The target is acyl carrier protein from Mycobacteriaceae.

Target sequence: MKPSTPEAVSAALTEILRDDMNVDVRRVTPESRLIDDVGLDSVAFAVGMVAIEDKLGVALSEEDLLSCDTVGDLEAAILIKVPAAQANS

Starting antibody Fv, numbered sequentially along each chain: VH: EVQLVQSGAEVKKPGASVKVSCKASGYTFTSYYMHWVRQAPGQGLEWIGYIDPKTGRATYARKFQGRVTMTADTSTSTVYMELSSLRSEDTAVYYCARPEKSSRGSFAYWGQGTLVTVSS VL: DVQVTQSPSSLSASVGDRVTITCRSSQSLQTDLGLLGLSWYLHKPGKAPQLLIYEASKRASGVPDRFSGSGSGTDFTLTISSLQPEDFATYYCQQSLMAPPTFGQGTKVEIK

Backbone model:
């Protein structure tokens, strides 16, 4: 069963960032910039998108990702979509 | 500057449908979700749902599932919300609202509101 | 769904008073990465709601600095440091982490 509470979704996302995208989550804040501060490249984003869809059922478009500047933006984009993805499944 | 301009007030009978429009300007229409929120007299704010105008996909609050349909017309930069099987409890001011960033749920931009009155 | 509840439901205060409104959520609005999904709005009759505070403590553009937000986890506070005549309105908190976004029942602030 996929996570459906804010706490469960956030925990799963934190694991994806740490384990699949190689982010040091201990130093990250919602204001950390994905490219400039965290240093994510296109491979890390591609790996992360696959993991997010697999574990959370959320498909982010390239346009969704381009509107995300910070880690907080990415987390918020995923969190707001989780009920919609589960409703469609 | 971002502007959201809604259609005018409506008076409807129970059982009818209403379709409210929200015309957007001042930004790239397909880049942001559009949300709908209502306020019945003497009540608080209530979220209805959102639409992704690029894909036409919408998500509705459970309470409105089956009675609400949202559509978008990219050629006119206009979102529509249609509510069917109207009841007196649906009397409210209906707002379209856009977040500052796509997918965020904090609404920085609001339409002026459309009063829908349902009375027999 | 995540529920948010405001306290008090109404209050009366004089110009210049410090006013505090609280919001409590049924689930944490703080994520592991530190995102706070709580917003505050001002609403006057006949006007659209106005966003005051987002992410618990960040002021929206054009909002006077007498408005401040604080809190974490499940407990959040809006403070108006020196109430002005134009501040009488109904204030709403809103959780914005997950759909459906949900609003508190409102706090009506009346000026004596």
């Amino acid at each position: 069963m996929k996570p459906s509470t804010p706490e469960a979704v956030s925990a799963a996302l934190t694991e994806i960032l740490r384990d699949d995208m190689n982010v040091d989550v201990r130093r990250v804040t919602p204001e950390s910039r994905l490219i400039d501060d965290v240093g994510l490249d296109s491979v890390a984003f591609a790996v992360g998108m696959v993991a997010i869809e697999d574990k959370l059922g959320v498909a982010l478009s390239e346009e969704d990702l381009l509107s995300c500047d910070t880690v907080g933006d990415l987390e918020a984009a995923i969190l707001i979509k989780v009920p919609a993805a589960q409703a469609n499944s | 500057e971002v502007q959201l301009v809604q259609s005018g007030a409506e008076v409807k009978k129970p059982g009818a449908s209403v379709k409210v429009s929200c015309k957007a300007s001042g930004y790239t229409f397909t880049s942001y979700y559009m949300h709908w929120v209502r306020q019945a007299p003497g009540q608080g704010l209530e979220w209805i749902g959102y639409i992704d105008p690029k894909t036409g996909r919408a998500t509705y609050a459970r309470k409105f599932q089956g009675r609400v349909t949202m559509t978008a017309d990219t050629s006119t930069s206009t979102v529509y919300m249609e509510l069917s099987s109207l009841r007196s409890e649906d009397t409210a001011v209906y707002y379209c609202a856009r977040p500052e960033k796509s997918s965020r749920g904090s609404f920085a931009y609001w339409g002026q509101g459309t009063l829908v009155t349902v009375s027999s | 769904d995540v529920q948010v509840t405001q306290s008090p439901s109404s209050l009366s205060a004089s110009v210049g008073d410090r006013v505090t409104i609280t919001c409590r959520s049924s689930q944490s609005l703080q994520t592991d990465l530190g995102l706070l999904g709580l917003s505050w709005y001002l609403h006057k009759p006949g006007k659209a709601p106005q966003l005051l505070i987002y992410e618990a403590s960040k002021r929206a553009s054009g909002v006077p600095d007498r408005f401040s937000g604080s809190g974490s986890g499940t407990d959040f506070t809006l403070t108006i440091s020196s109430l002005q005549p134009e501040d009488f309105a109904t204030y709403y908190c809103q959780q914005s982490l997950m759909a459906p976004p949900t609003f508190g029942q409102g706090t009506k602030v009346e000026i004596k």

Structures and outcomes alike are computed rather than measured, with each effect on binding judged from how a structure prediction model rates the interface.

## VL position 32

Problem: What happens when we change VL aspartate 32 to asparagine, in CDR-L1?

Solution: The mutant is a better predicted binder and becomes the parent. Its backbone keeps the hydrogen bond to target Ser10, and the asparagine now also rests against that serine. A neutral amide probably tolerates this close approach better than a carboxylate, which is costly to strip of water.

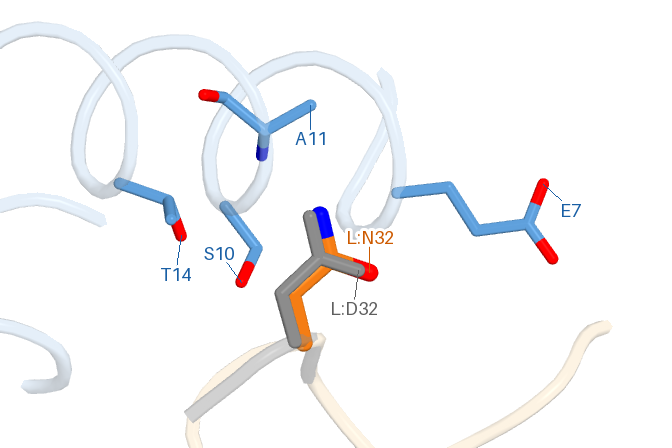
VL aspartate 32 to asparagine, with the old side chain in gray, the new in orange, and target Glu7, Ser10, Ala11 and Thr14 in blue. Throughout, dashed lines are the polar contacts of just the one model drawn; the text goes by what most predictions agree on, which may be fewer bonds.

## VL position 97

Problem: In CDR-L3, how does VL leucine 97 to tryptophan fare?

Solution: It ranks far worse, so leucine stays. Leucine lies against target Pro6 and Leu79, whereas the mutant cannot be placed reliably on the target. The indole may be too bulky here, though there is no dependable structure to confirm that.

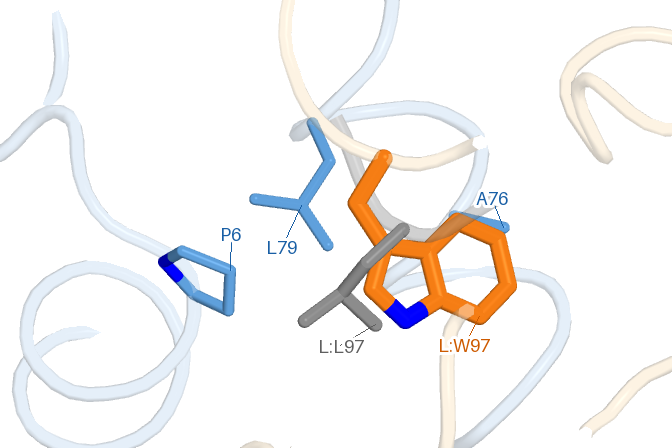
VL leucine 97 to tryptophan, with target Pro6, Ala76 and Leu79.

## VL position 34

Problem: Does changing VL glycine 34 to asparagine, in CDR-L1, matter?

Solution: The ranking hardly moves, and the parent stands. Glycine only grazes target Pro30; asparagine makes fuller contact, apparently of little value.

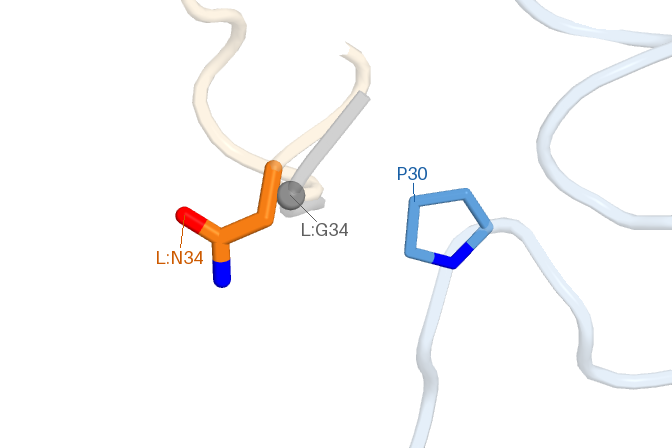
VL glycine 34 to asparagine, with target Pro30.

## VH position 104

Problem: What do you expect from VH arginine 104 to tyrosine, in CDR-H3?

Solution: This is a predicted loss, and arginine remains. Tyrosine still meets target Ala76 but gives up the packing and salt bridge with target Asp73. Elsewhere, VH Ser103 leaves target Ala77, while VL Asn32 gains a hydrogen bond to target Thr14. The missing charge pair is the likeliest cost.

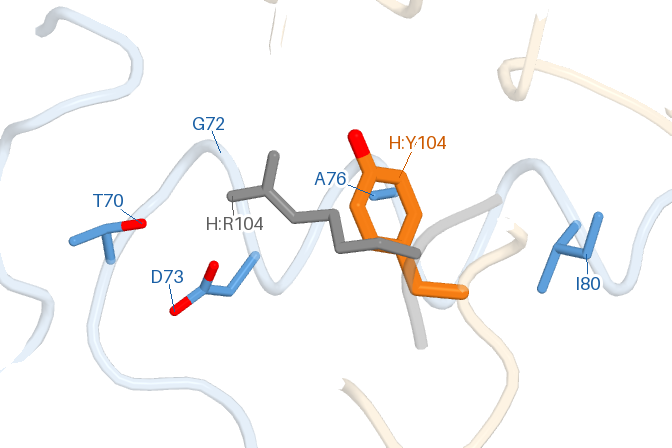
VH arginine 104 to tyrosine, with target Gly72, Asp73 and Ala76.

## VL position 33

Problem: Suppose we change VL leucine 33 to threonine, in CDR-L1. What follows?

Solution: The mutant scores about level with the parent and is set aside. Leucine touches target Leu13, Leu17 and Glu75; threonine meets target Thr29, Pro30 and Glu75, hydrogen bonding to the last. VL Leu35 also loses target Ala76, and VL Met98 loses target Val82. The new contacts may offset the lost hydrophobic packing.

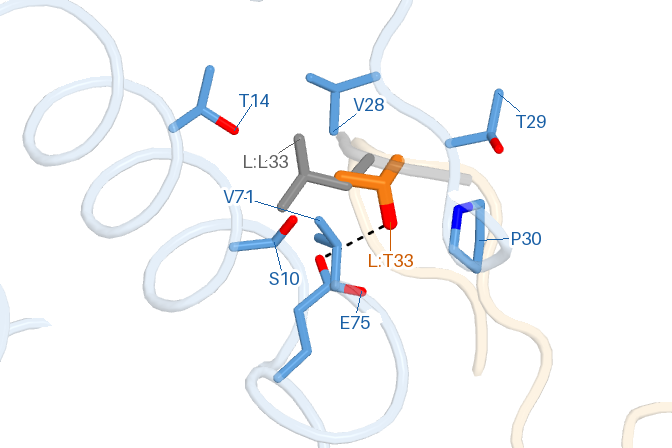
VL leucine 33 to threonine, with target Thr29, Pro30 and Glu75.

## VH position 102

Problem: Where does VH serine 102 to arginine, in CDR-H3, rank?

Solution: It scores far above the parent and replaces it. Serine merely brushes target Ser67, but arginine lies along target Glu63 and Ser67 and forms a salt bridge with target Asp64. VH Tyr33 also switches its hydrogen bond from target Lys81 to that aspartate. A long, positive side chain seems well matched to this acidic patch.

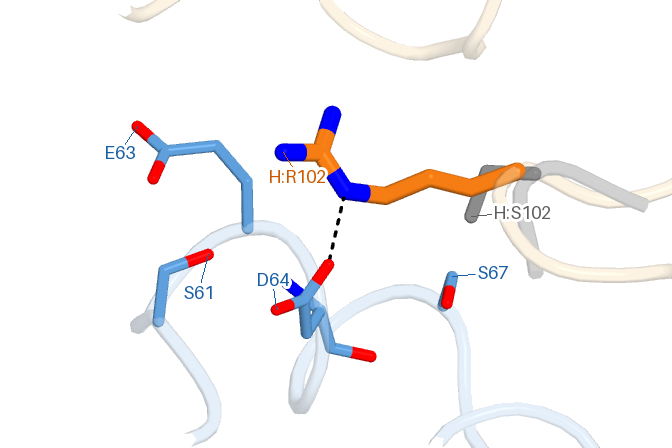
VH serine 102 to arginine, with target Glu63, Asp64 and Ser67.

## Lysine at VH 102

Problem: What if we keep the charge, changing VH arginine 102 to lysine?

Solution: The mutant is predicted to bind worse, so arginine stays. Lysine retains the salt bridge to target Asp64 and contact with target Ser67, but loses target Glu63, and VH Tyr33 no longer bonds to the aspartate. Arginine's broad guanidinium group apparently offers more than charge alone.

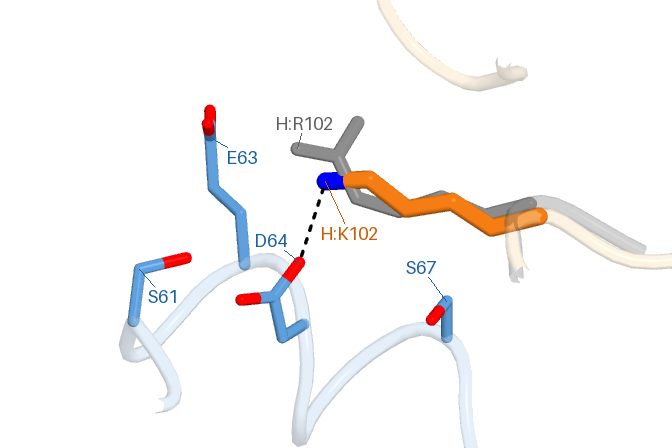
VH arginine 102 to lysine, with target Glu63, Asp64 and Ser67.

## VL position 99

Problem: How does VL alanine 99 to proline, in CDR-L3, compare?

Solution: It is roughly a tie, and alanine is kept. Alanine skims target Leu79 and Ile80, while proline settles against the latter. VH Tyr33 also reaches target Ile80, and VH Arg62 target Ala87, but VL Leu35 and Met98 lose target Ala76 and Val82, respectively. These shifts may cancel.

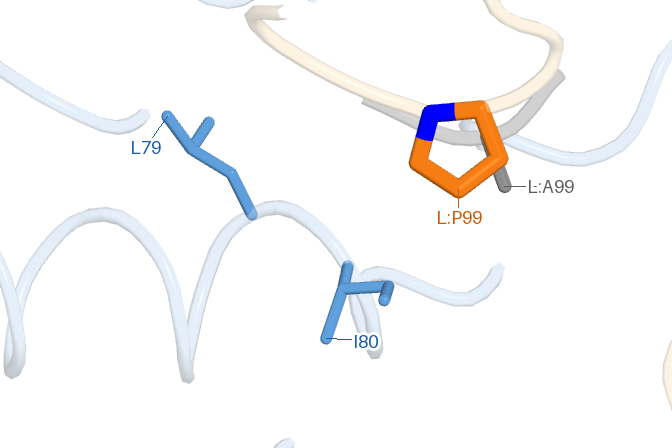
VL alanine 99 to proline, with target Leu79 and Ile80.

## Glycine at VH 102

Problem: What comes of changing VH arginine 102 to glycine?

Solution: A large predicted loss leaves the parent in place. The salt bridge to target Asp64 and packing on target Glu63 vanish, with only a faint touch on target Ser67 remaining. VH Tyr33 loses its hydrogen bond and leans on target Lys81. Taken together, the four residues tried here suggest that both reach and charge matter.

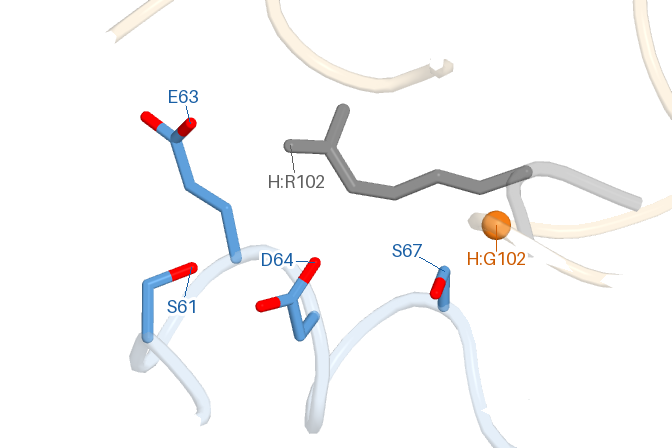
VH arginine 102 to glycine, with target Glu63, Asp64 and Ser67.

## VH position 33

Problem: In CDR-H1, what is the effect of VH tyrosine 33 to lysine?

Solution: This mutant is a far poorer predicted binder and is dropped. Tyrosine hydrogen bonds to target Asp64, while lysine finds no lasting partner. VH Arg102 loses target Glu63 and its salt bridge, and packing on target Asp73 passes from VH Lys101 to VH Arg104. The tyrosine may help hold VH Arg102 in position.

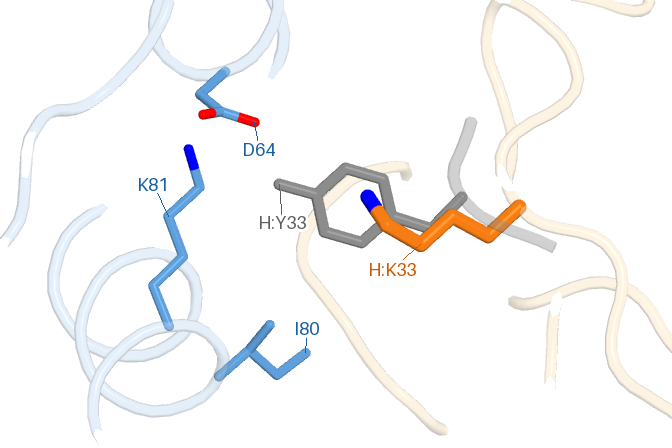
VH tyrosine 33 to lysine, with target Asp64, Ile80 and Lys81.

## VH position 54

Problem: Does VH lysine 54 to glutamine, in CDR-H2, shift the ranking?

Solution: Not appreciably, so the parent stands. Glutamine keeps lysine's contact with target Glu63 without the salt bridge, suggesting that this charge pair contributes little.

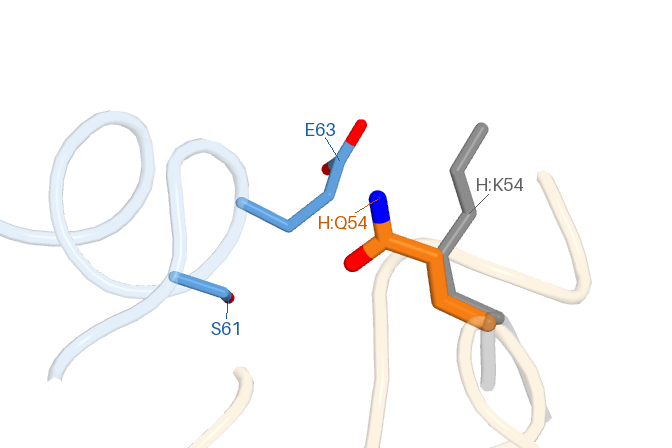
VH lysine 54 to glutamine, with target Ser61 and Glu63.

## VH position 103

Problem: How would you rank VH serine 103 to lysine, in CDR-H3?

Solution: It scores far below the parent, and serine remains. Serine sits against target Ala77, but lysine holds no stable contact. VH Tyr33 loses its bond to target Asp64, and VH Lys101 and Arg102 stop packing against target Asp73 and Glu63, respectively. A long side chain probably cannot fit without displacing the loop.

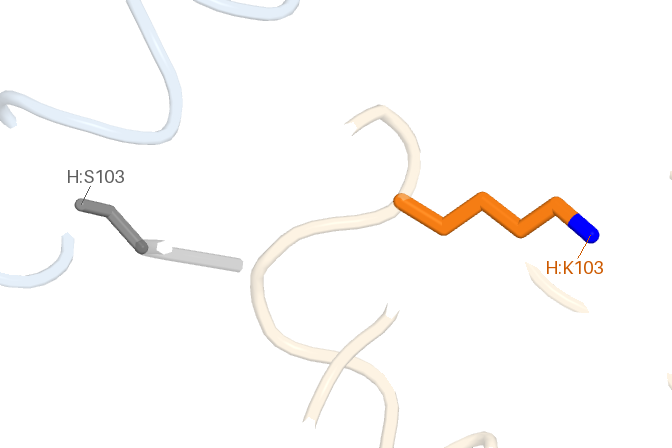
VH serine 103 to lysine, with the old binder laid onto the new pose and no target residue close enough to draw.

## Phenylalanine at VL 34

Problem: Back in CDR-L1, what about VL glycine 34 to phenylalanine?

Solution: Predicted binding is essentially unchanged, and glycine stays. The ring makes fuller contact with target Pro30, while VL Leu35 loses target Glu75 and VH Asp52 nears the like-charged target Asp64. As with asparagine, covering this proline brings no evident benefit.

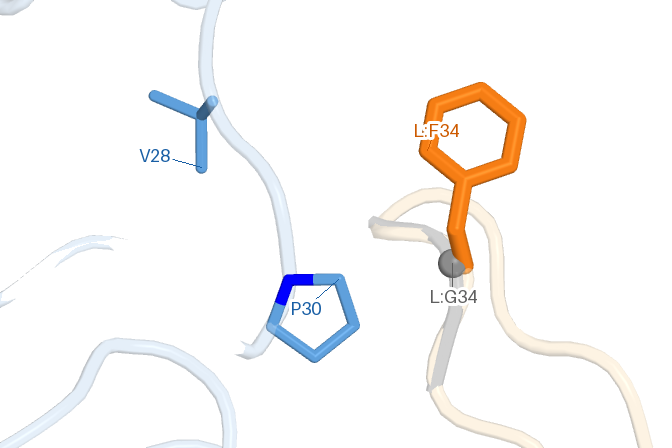
VL glycine 34 to phenylalanine, with target Val28 and Pro30.

## VH 54 and VL 101

Problem: What happens when VH lysine 54 to serine, in CDR-H2, accompanies VL proline 101 to leucine, in CDR-L3?

Solution: The pair gives a predicted gain, and both changes enter the parent. Serine gives up the salt bridge and scarcely reaches target Glu63, while leucine meets target Ile80 where proline had no steady contact. VL Leu35 loses target Glu75 and Ala76, and VH Asp52 approaches target Asp64. The added hydrophobic contact could explain the gain, but neither change is tested alone.

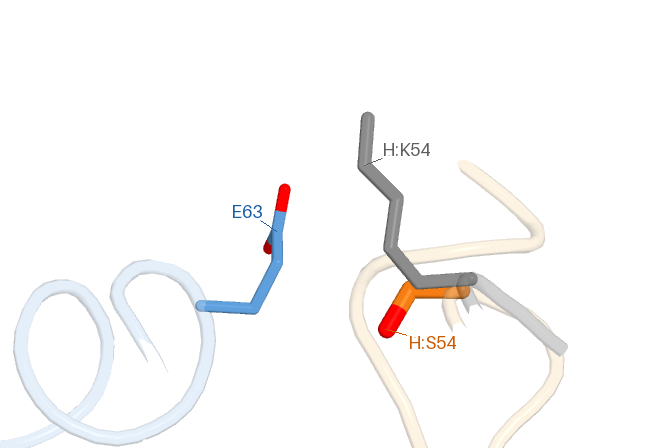
VH lysine 54 to serine, with target Glu63.

## VL position 28

Problem: What does VL serine 28 to threonine do in CDR-L1?

Solution: It ranks about even with the parent and is not kept. Both residues lie against target Glu7, so the extra methyl group seems to add little.

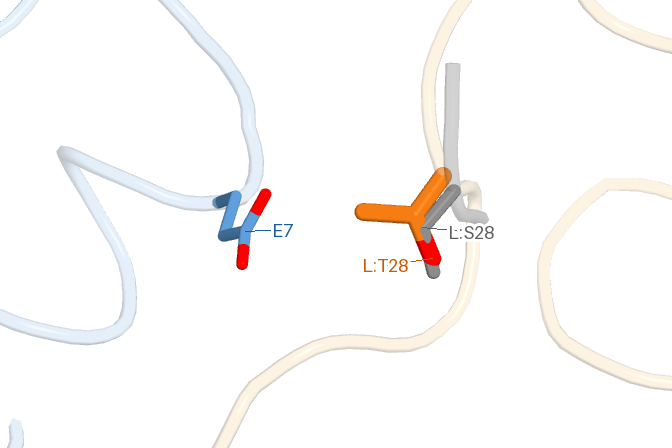
VL serine 28 to threonine, with target Glu7.

## VL position 98

Problem: How does VL methionine 98 to valine, in CDR-L3, turn out?

Solution: There is no clear predicted difference, and methionine remains. The shorter valine loses target Thr5 and Val82 but keeps target Pro6 and Leu79, which may be the contacts that count.

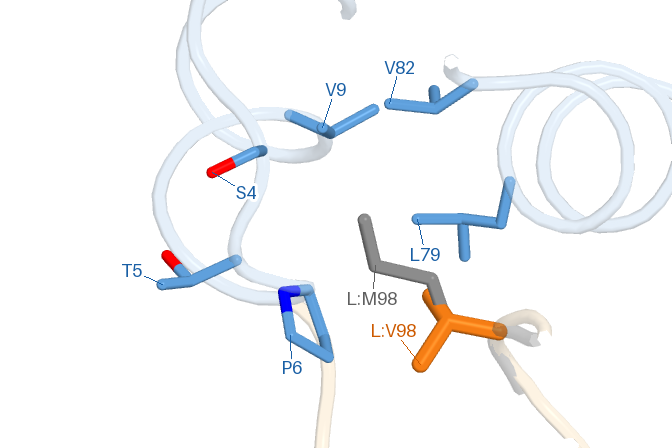
VL methionine 98 to valine, with target Thr5, Pro6, Leu79 and Val82.

## VH position 101

Problem: What do you predict for VH lysine 101 to arginine, in CDR-H3?

Solution: The two score much alike, so lysine stays. Both pack against target Asp73 and form a salt bridge with it. Arginine adds a hydrogen bond to the backbone of target Ser67, but the shared charge appears sufficient.

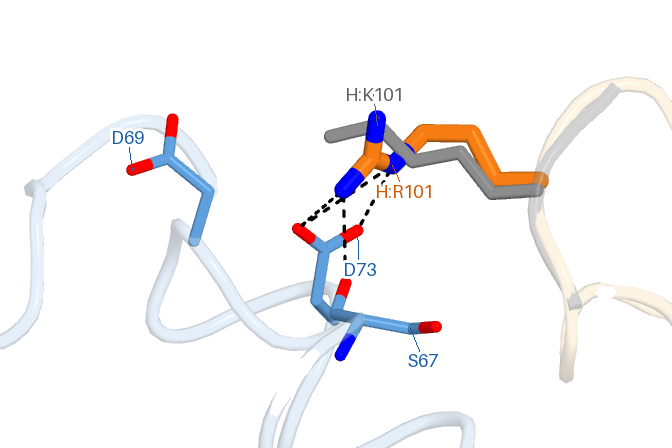
VH lysine 101 to arginine, with target Ser67, Asp69 and Asp73.

## What the predictions favor

The best design ranks far above the start. It combines VL aspartate 32 to asparagine, VH serine 102 to arginine, VH lysine 54 to serine and VL proline 101 to leucine.

Final sequence: VH: EVQLVQSGAEVKKPGASVKVSCKASGYTFTSYYMHWVRQAPGQGLEWIGYIDPSTGRATYARKFQGRVTMTADTSTSTVYMELSSLRSEDTAVYYCARPEKRSRGSFAYWGQGTLVTVSS VL: DVQVTQSPSSLSASVGDRVTITCRSSQSLQTNLGLLGLSWYLHKPGKAPQLLIYEASKRASGVPDRFSGSGSGTDFTLTISSLQPEDFATYYCQQSLMAPLTFGQGTKVEIK

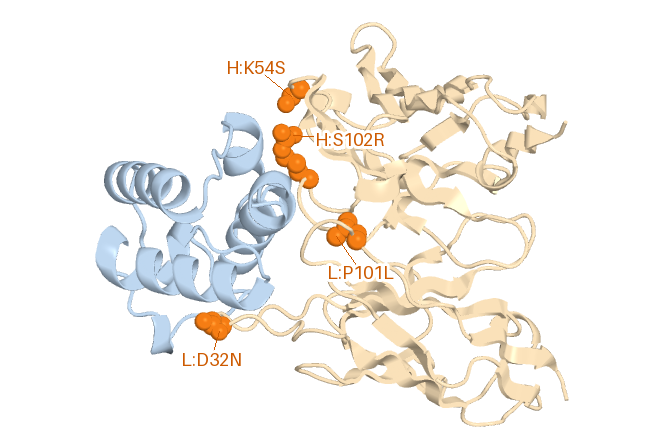
The whole final complex, with the target pale blue, the binder pale orange and side chains that differ from the start as orange spheres.

The predictions favor well-placed positive charges in CDR-H3: VH Arg102 at target Asp64, and VH Arg104 with lysine or arginine at VH 101 facing target Asp73. Alongside these, they prefer the hydrogen-bonding VH Tyr33 and the small VH Ser103.

In VL, they favor neutral Asn32 against target Ser10, and aliphatic side chains at 97 and 98 around target Pro6 and Leu79. VL Leu101 extends this surface to target Ile80, though its support comes only from the paired change. VL 28, 33, 34 and 99 tolerate the alternatives tried.

The predictions argue against lysine at VH 33 or 103, tryptophan at VL 97, and giving up the arginine at VH 102 or 104. Even on this acidic target, positive charge appears to help only where it fits and reaches a partner.